One valine, on a strand of the target, makes backbone hydrogen bonds with two different residues of the starting nanobody. The target is a YCII-related domain-containing protein from Actinomycetes, and the site spans that strand, nearby helices and loops, and a cluster of glutamates. Every structure and binding effect described here is computed, not measured in a laboratory.

The target sequence: MALFAVTYRYEAEQTAEREANKPAHRAWLQARVADGEILTVGPFLDGSGALLLVESDDDESARALVSRDPHCVEGMVSEVVVRPWTPVFGLLAEGH

The starting nanobody: QLQLVETGGGLVKPGGSLRLSCVVSGFNVRFNAMAWVRQAPGKELEWVSSIANFGKEIYYEDSVKGRFTISTDNAKNTLYLQMSSLKPEDTAVYYCARLFKINGEYVIIHWGQGTQVTVSS

Backbone model:
Amino acid sequence: MALFAVTYRYEAEQTAEREANKPAHRAWLQARVADGEILTVGPFLDGSGALLLVESDDDESARALVSRDPHCVEGMVSEVVVRPWTPVFGLLAEGH
Amino acid sequence: QLQLVETGGGLVKPGGSLRLSCVVSGFNVRFNAMAWVRQAPGKELEWVSSIANFGKEIYYEDSVKGRFTISTDNAKNTLYLQMSSLKPEDTAVYYCARLFKINGEYVIIHWGQGTQVTVSS
């Protein structure tokens, strides 16, 4: 198991469509947080995208997980960036 | 039910023209990056053309540039490839594909069953 920093890029042209898709997106996110697959998630406050911290076996599994997000399924995300990540200090870095 | 259905292939003489169509259901072509890819017998899959970012980003493989035109009809949820000045080397099965951008690269996440294009005397 490893952690991945995943970011979504949003295009302003799709704001209305993305708002309409938000209930399905949020329901999916809440289920993945309850399952422990997503540690935390939130939008960037400038509206440009979102950040997800994903716990997964590898890069390929993290990509497969987020591809099932209703936002990704419906084309509301113009790019996904998946980067392996490790917490060094702070609440997520148990036993620092 | 996600479906991509290609039509418009056939046998055509060199110098001829064809228009391929891909009717999409289950997602909107307007919001998605789309591509035409092809595979000739015994060859690897080759990117032909793509359209993304609400039609603002269009790519053509060098050998088809100036001869092929990719376009969409959002009202009909359909992707097109207008092919002209066809050559024998254009002979292939052509696939309509839905793309997703991950880490700066487009990957195919869905594609259809393909339509055969044969350019022969």

Residues are numbered sequentially along each chain, not by an antibody scheme. The valine is the target's V80, and its partners are K101 and N103 in the binder's CDR3 loop. CDR1 and CDR2 face target residues E13, Q14 and E17.

What does F54N/R98L do to the starting design? Predicted affinity falls. In CDR2, F54 rests against the target's E13 and Q14, while R98 in CDR3 hydrogen bonds to the backbone of target V73. Neither replacement holds a steady contact, so either could be responsible.

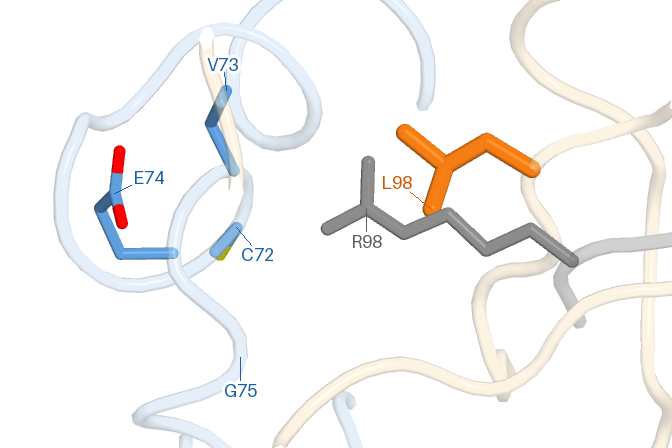
R98L beside target C72, V73, E74 and G75, with the old side chain gray, the new one orange and the target's residues blue. Dashes in these pictures mark polar contacts in a single prediction; only those that persist from model to model count as bonds in the text.

How does K101Y fare in CDR3? The calculation strongly disfavors it. Besides its backbone bond, the lysine forms a salt bridge with target E79, despite the like charge of target R9 nearby. Tyrosine cannot form that bridge, though the mutant has no reliable bound structure to confirm the cause.

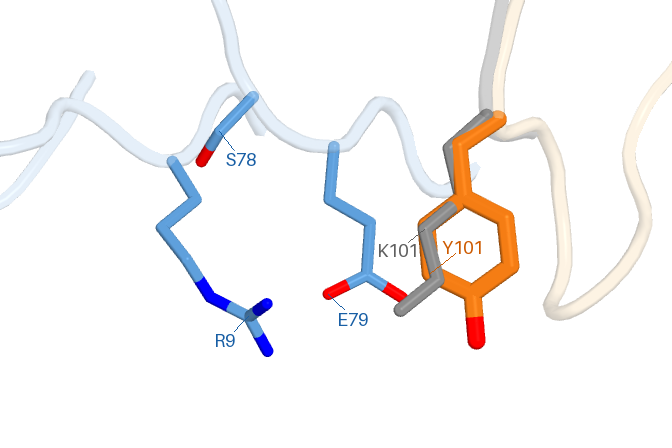
K101Y near target R9, S78 and E79.

What about N103H, two residues along? The result is a large predicted loss. The asparagine hydrogen bonds to the backbones of target V80 and V82, and with histidine the binder cannot be placed with confidence. A ring may fit poorly so close to the strand.

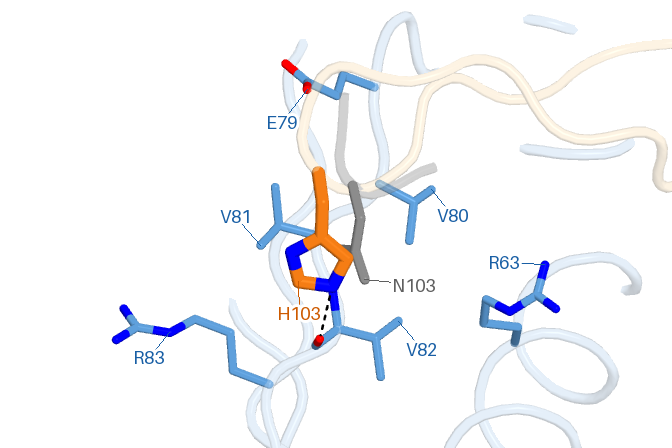
N103H with target R63 and the stretch from E79 to R83.

What happens with N32G in CDR1? Predicted affinity rises, and this becomes the best design so far. The asparagine only grazes target E74 and G75, and glycine makes no lasting contact, so the contacts do not explain the gain.

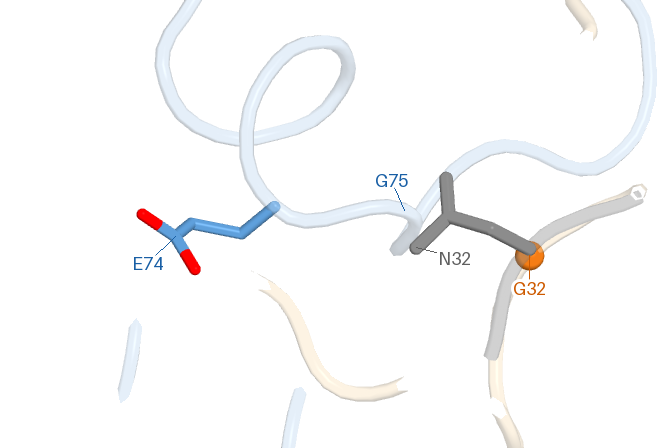
N32G beside target E74 and G75.

How does N103D compare? It is predicted to be severely damaging, and no dependable complex emerges. Aspartate has nearly the shape of asparagine, but its charged side chain cannot donate a hydrogen bond. That suggests the link to the target's V82 backbone needs the amide.

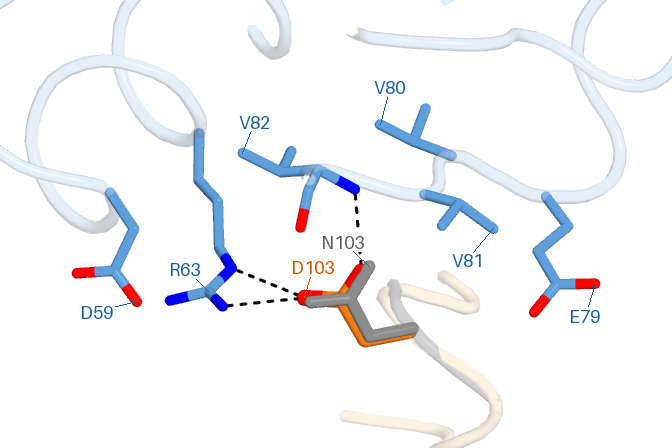
N103D among target D59, R63 and E79 to V82.

What comes of the CDR1 pair F27N/R30S? The calculation disfavors it. Position 27 trades packing against target E74 and G75 for a hydrogen bond to the E74 backbone, and position 30 loses its salt bridge with target E17. The binder's R98 also lets go of the target backbone at C72 and V73, so the cost may extend beyond CDR1.

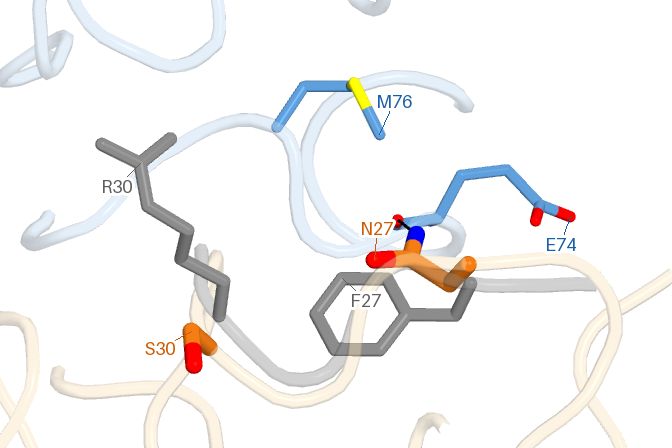
F27N/R30S near target E74 and M76, with the old binder laid onto the new pose.

Where does K101H/I102Y lead? To a predicted loss. Histidine keeps the lysine's contacts with target E79 and V80 and removes the like charge near target R9. Tyrosine still leans on target R63, adding contact with V82 and a hydrogen bond to the D59 backbone. These apparently richer contacts leave the loss unexplained.

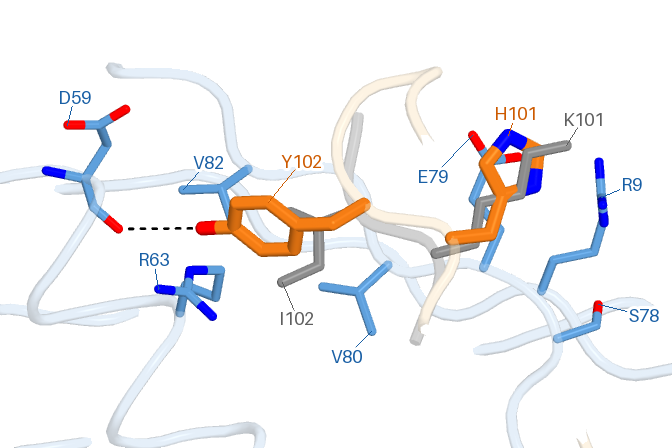
K101H/I102Y with target R9, D59, R63, E79, V80 and V82.

And F31Y/N103L? Predicted affinity falls sharply, and no trustworthy bound arrangement is found. Beforehand, F31 in CDR1 nestles among target Q14, E17, G75 and M76. Leucine at 103 has no side-chain donor for target V82, which fits the earlier results there, but the tyrosine may share the blame.

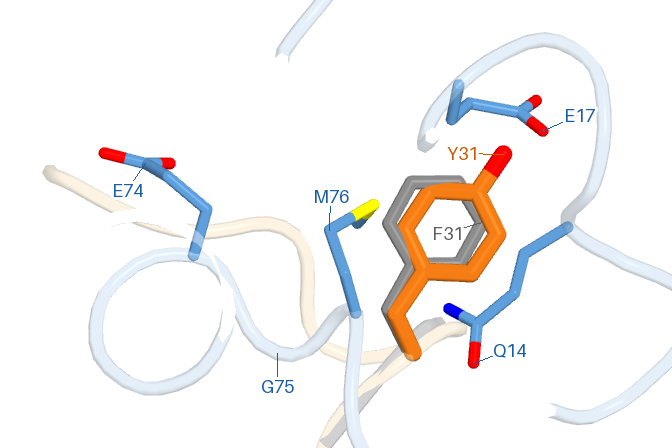
F31Y near target Q14, E17, G75 and M76, with the mutant laid onto the earlier design's pose.

What is the effect of F54K/I109M? A predicted gain, and both changes are carried forward. Phenylalanine lay against target E11, E13 and Q14, whereas lysine answers this acidic patch with a salt bridge to E13. In CDR3, methionine reaches target S67 and V73, where isoleucine had no steady contact. The binder's R30 also switches from target E17 to E13, while its K56 loses E13. Either change could supply the gain.

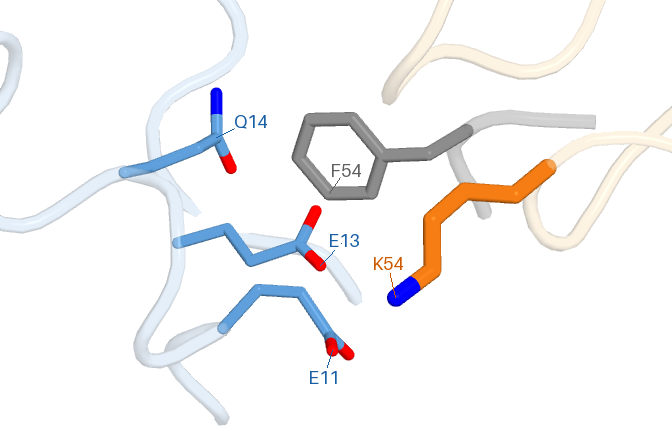
F54K facing target E11, E13 and Q14.

How does K101H do on its own? It is disfavored by the calculation. Histidine keeps the backbone bond to target V80 and adds a hydrogen bond to the S78 backbone, but gives up the salt bridge with E79. In this design, the charge seems worth more than the new bond.

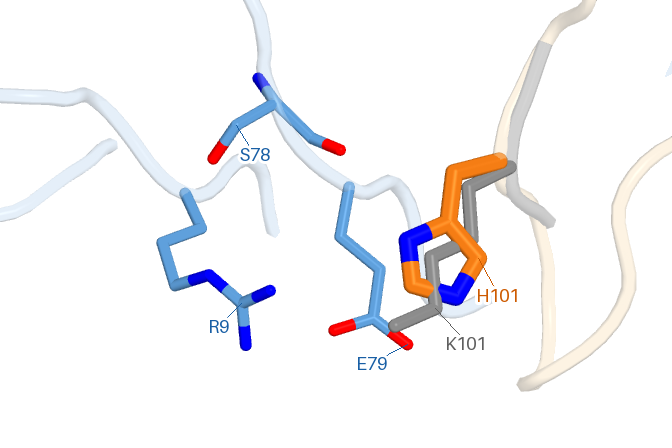
K101H beside target R9, S78 and E79.

What does N28E/N103Y bring? A steep predicted loss, with no convincing model of the complex. N28 in CDR1 had been hydrogen bonding to target E17, which a glutamate might repel. Tyrosine at 103 removes the amide beside target V82, and the two effects cannot be separated.

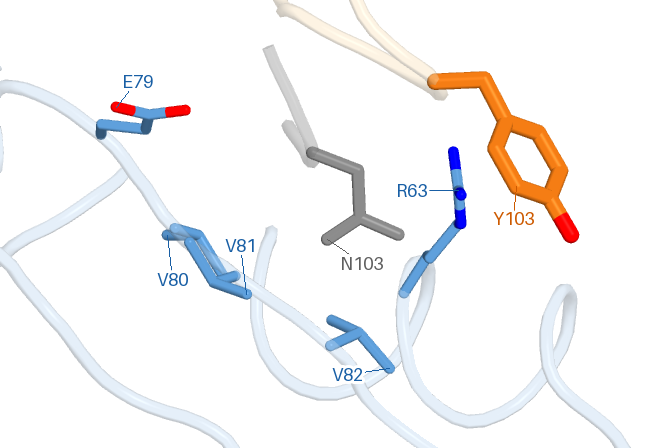
N103Y near target R63 and E79 to V82, with the mutant laid onto the earlier design's pose.

What if G104V adds a side chain to CDR3? Predicted affinity drops a long way. The backbone hydrogen bond to target E79 survives, although the binder's R30 loses its salt bridge with target E13. The local contacts explain little, but the loop may need a bend that glycine makes more easily than valine.

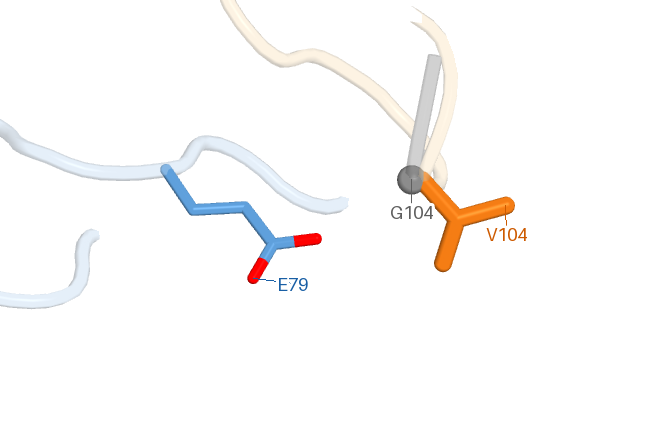
G104V next to target E79.

How does F100L turn out? The calculation favors it, making it the best design so far. In CDR3, phenylalanine touched target S67, C72 and V80, while leucine sits against C72, V77 and V80. The smaller side chain may suit this hydrophobic patch better. The gain comes even though the binder loses both the K101 salt bridge and the G104 hydrogen bond to target E79.

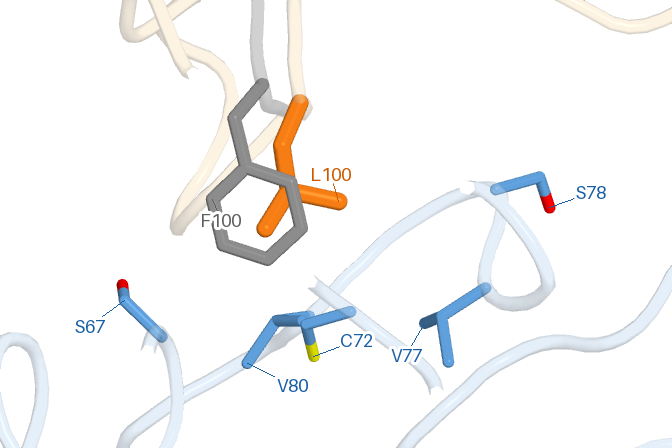
F100L among target S67, C72, V77, S78 and V80.

What about G32N/N53D, which undoes an earlier change? It is predicted to be advantageous, and both changes stay. The restored asparagine now lies against target G75 and hydrogen bonds to its backbone, which glycine did not do. Position 53 in CDR2 has no steady target contact before or after. Since glycine was favored earlier, the value of N32 may depend on its surroundings, or D53 may help indirectly.

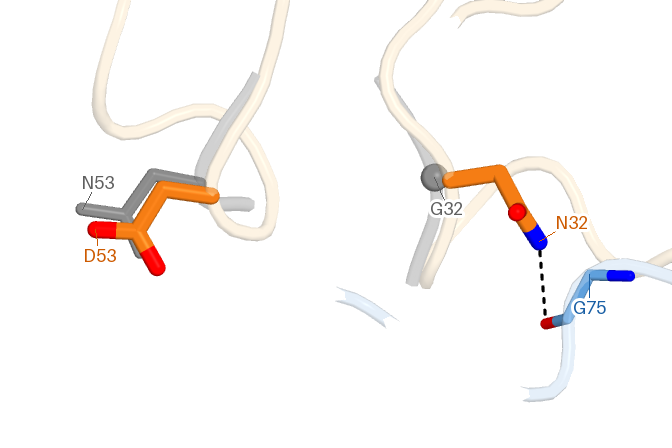
G32N/N53D with target G75.

What does the bulk of N103W do? Predicted affinity falls heavily. Tryptophan keeps the backbone bond to target V80 and spreads over R63, V82, R83 and P84, but loses the hydrogen bond to V82. Extra surface apparently cannot pay for that bond.

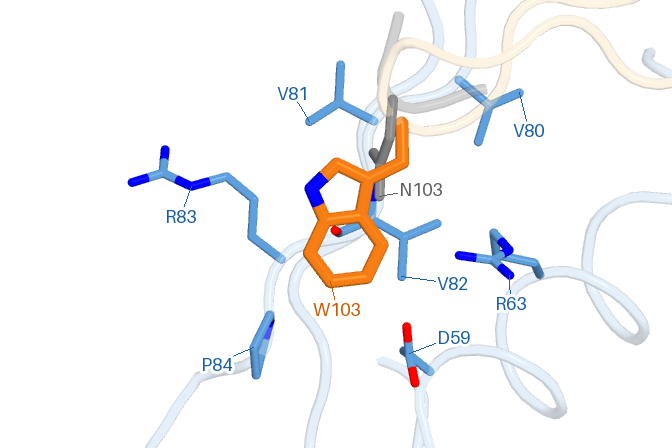
N103W with target D59, R63 and V80 to P84.

How is R98Y/I102Y received? The calculation disfavors it. Y98 keeps the hydrogen bond to the target's C72 backbone and touches G75, but drops the bond to V73. Y102 retains isoleucine's contacts with target R63 and V80 and adds a hydrogen bond to S67. The binder's H110 also leaves target V73, so a looser hold there is one possible cause.

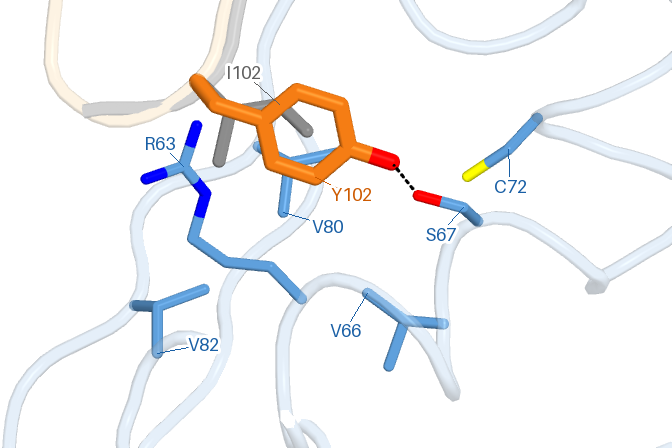
I102Y among target R63, V66, S67, C72, V80 and V82.

What follows from K54A/M109S? A large predicted loss. Lysine by now bridges to both E11 and E13 of the target, and methionine rests on target S67. Neither short replacement keeps a steady contact, and the binder's N32 parts from target G75. The same two positions matter again, though their shares remain unknown.

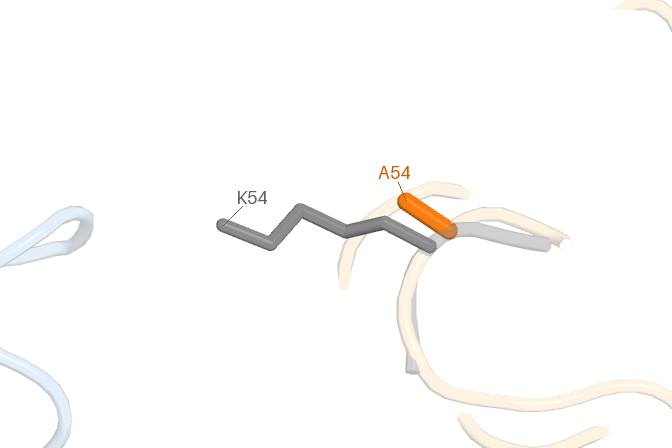
K54A with the old binder laid onto the new pose and no target residue close enough to draw.

And R98E/I102Y? It is predicted to be highly damaging. Glutamate merely brushes target G75 and cannot donate arginine's hydrogen bonds to the C72 and V73 backbones. Tyrosine adds contacts with target D59 and V82. The same tyrosine cost less alongside Y98, which points to glutamate as the poorer fit at 98.

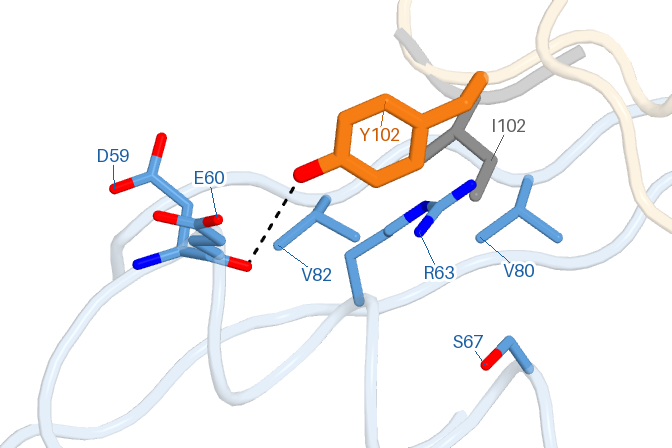
I102Y among target D59, E60, R63, S67, V80 and V82.

What does N103M/M109N yield? The calculation disfavors it by a wide margin. M103 keeps the backbone bond to target V80 and lies against V81 and V82, but the V82 hydrogen bond is gone. N109 only skims target S67, and the binder's L100, I102 and H110 each lose a contact, suggesting that much of CDR3 sits less snugly.

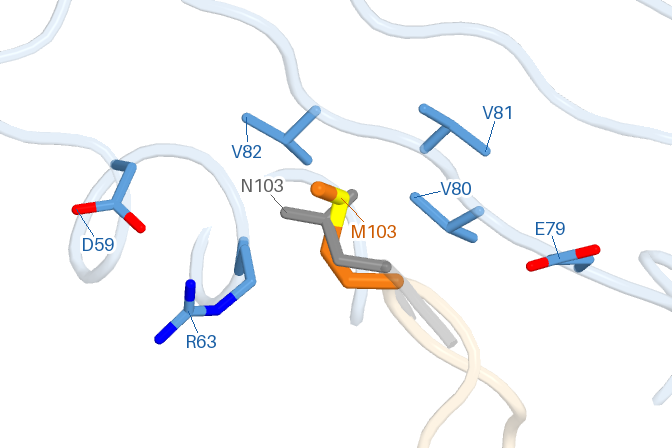
N103M with target D59, R63 and E79 to V82.

The best design overall is the one reached with G32N/N53D. It differs from the start by N53D/F54K/F100L/I109M, with a large predicted gain and a confidently modelled interface.

Its sequence: QLQLVETGGGLVKPGGSLRLSCVVSGFNVRFNAMAWVRQAPGKELEWVSSIADKGKEIYYEDSVKGRFTISTDNAKNTLYLQMSSLKPEDTAVYYCARLLKINGEYVIMHWGQGTQVTVSS

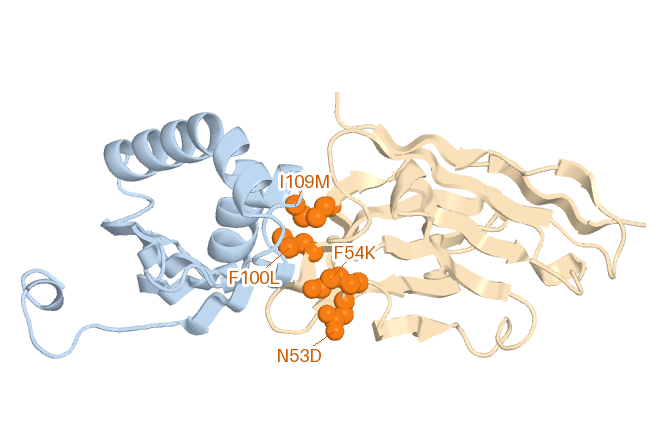
The final complex, with the target pale blue, the binder pale orange and the side chains that differ from the start as orange spheres.

The predictions favor a binder whose CDR3 pairs with the target's strand at V80 through the backbones of K101 and N103. Asparagine at 103 is the clearest preference, probably for its hydrogen bond to target V82. Around it, the calculation prefers leucine to phenylalanine at 100, lysine to histidine or tyrosine at 101, and glycine to valine at 104.

Support for the other positions comes from paired changes. These favor arginine at 98 for the target backbone at C72 and V73, lysine at 54 for target E11 and E13, and methionine at 109 against target S67. The binder's F31, N32, I102 and H110 complete the modelled interface. The predictions argue against replacing N103, putting an acid at 98, or shortening 54 and 109 together, and against adding bulky rings to CDR3 simply because they touch more of the target.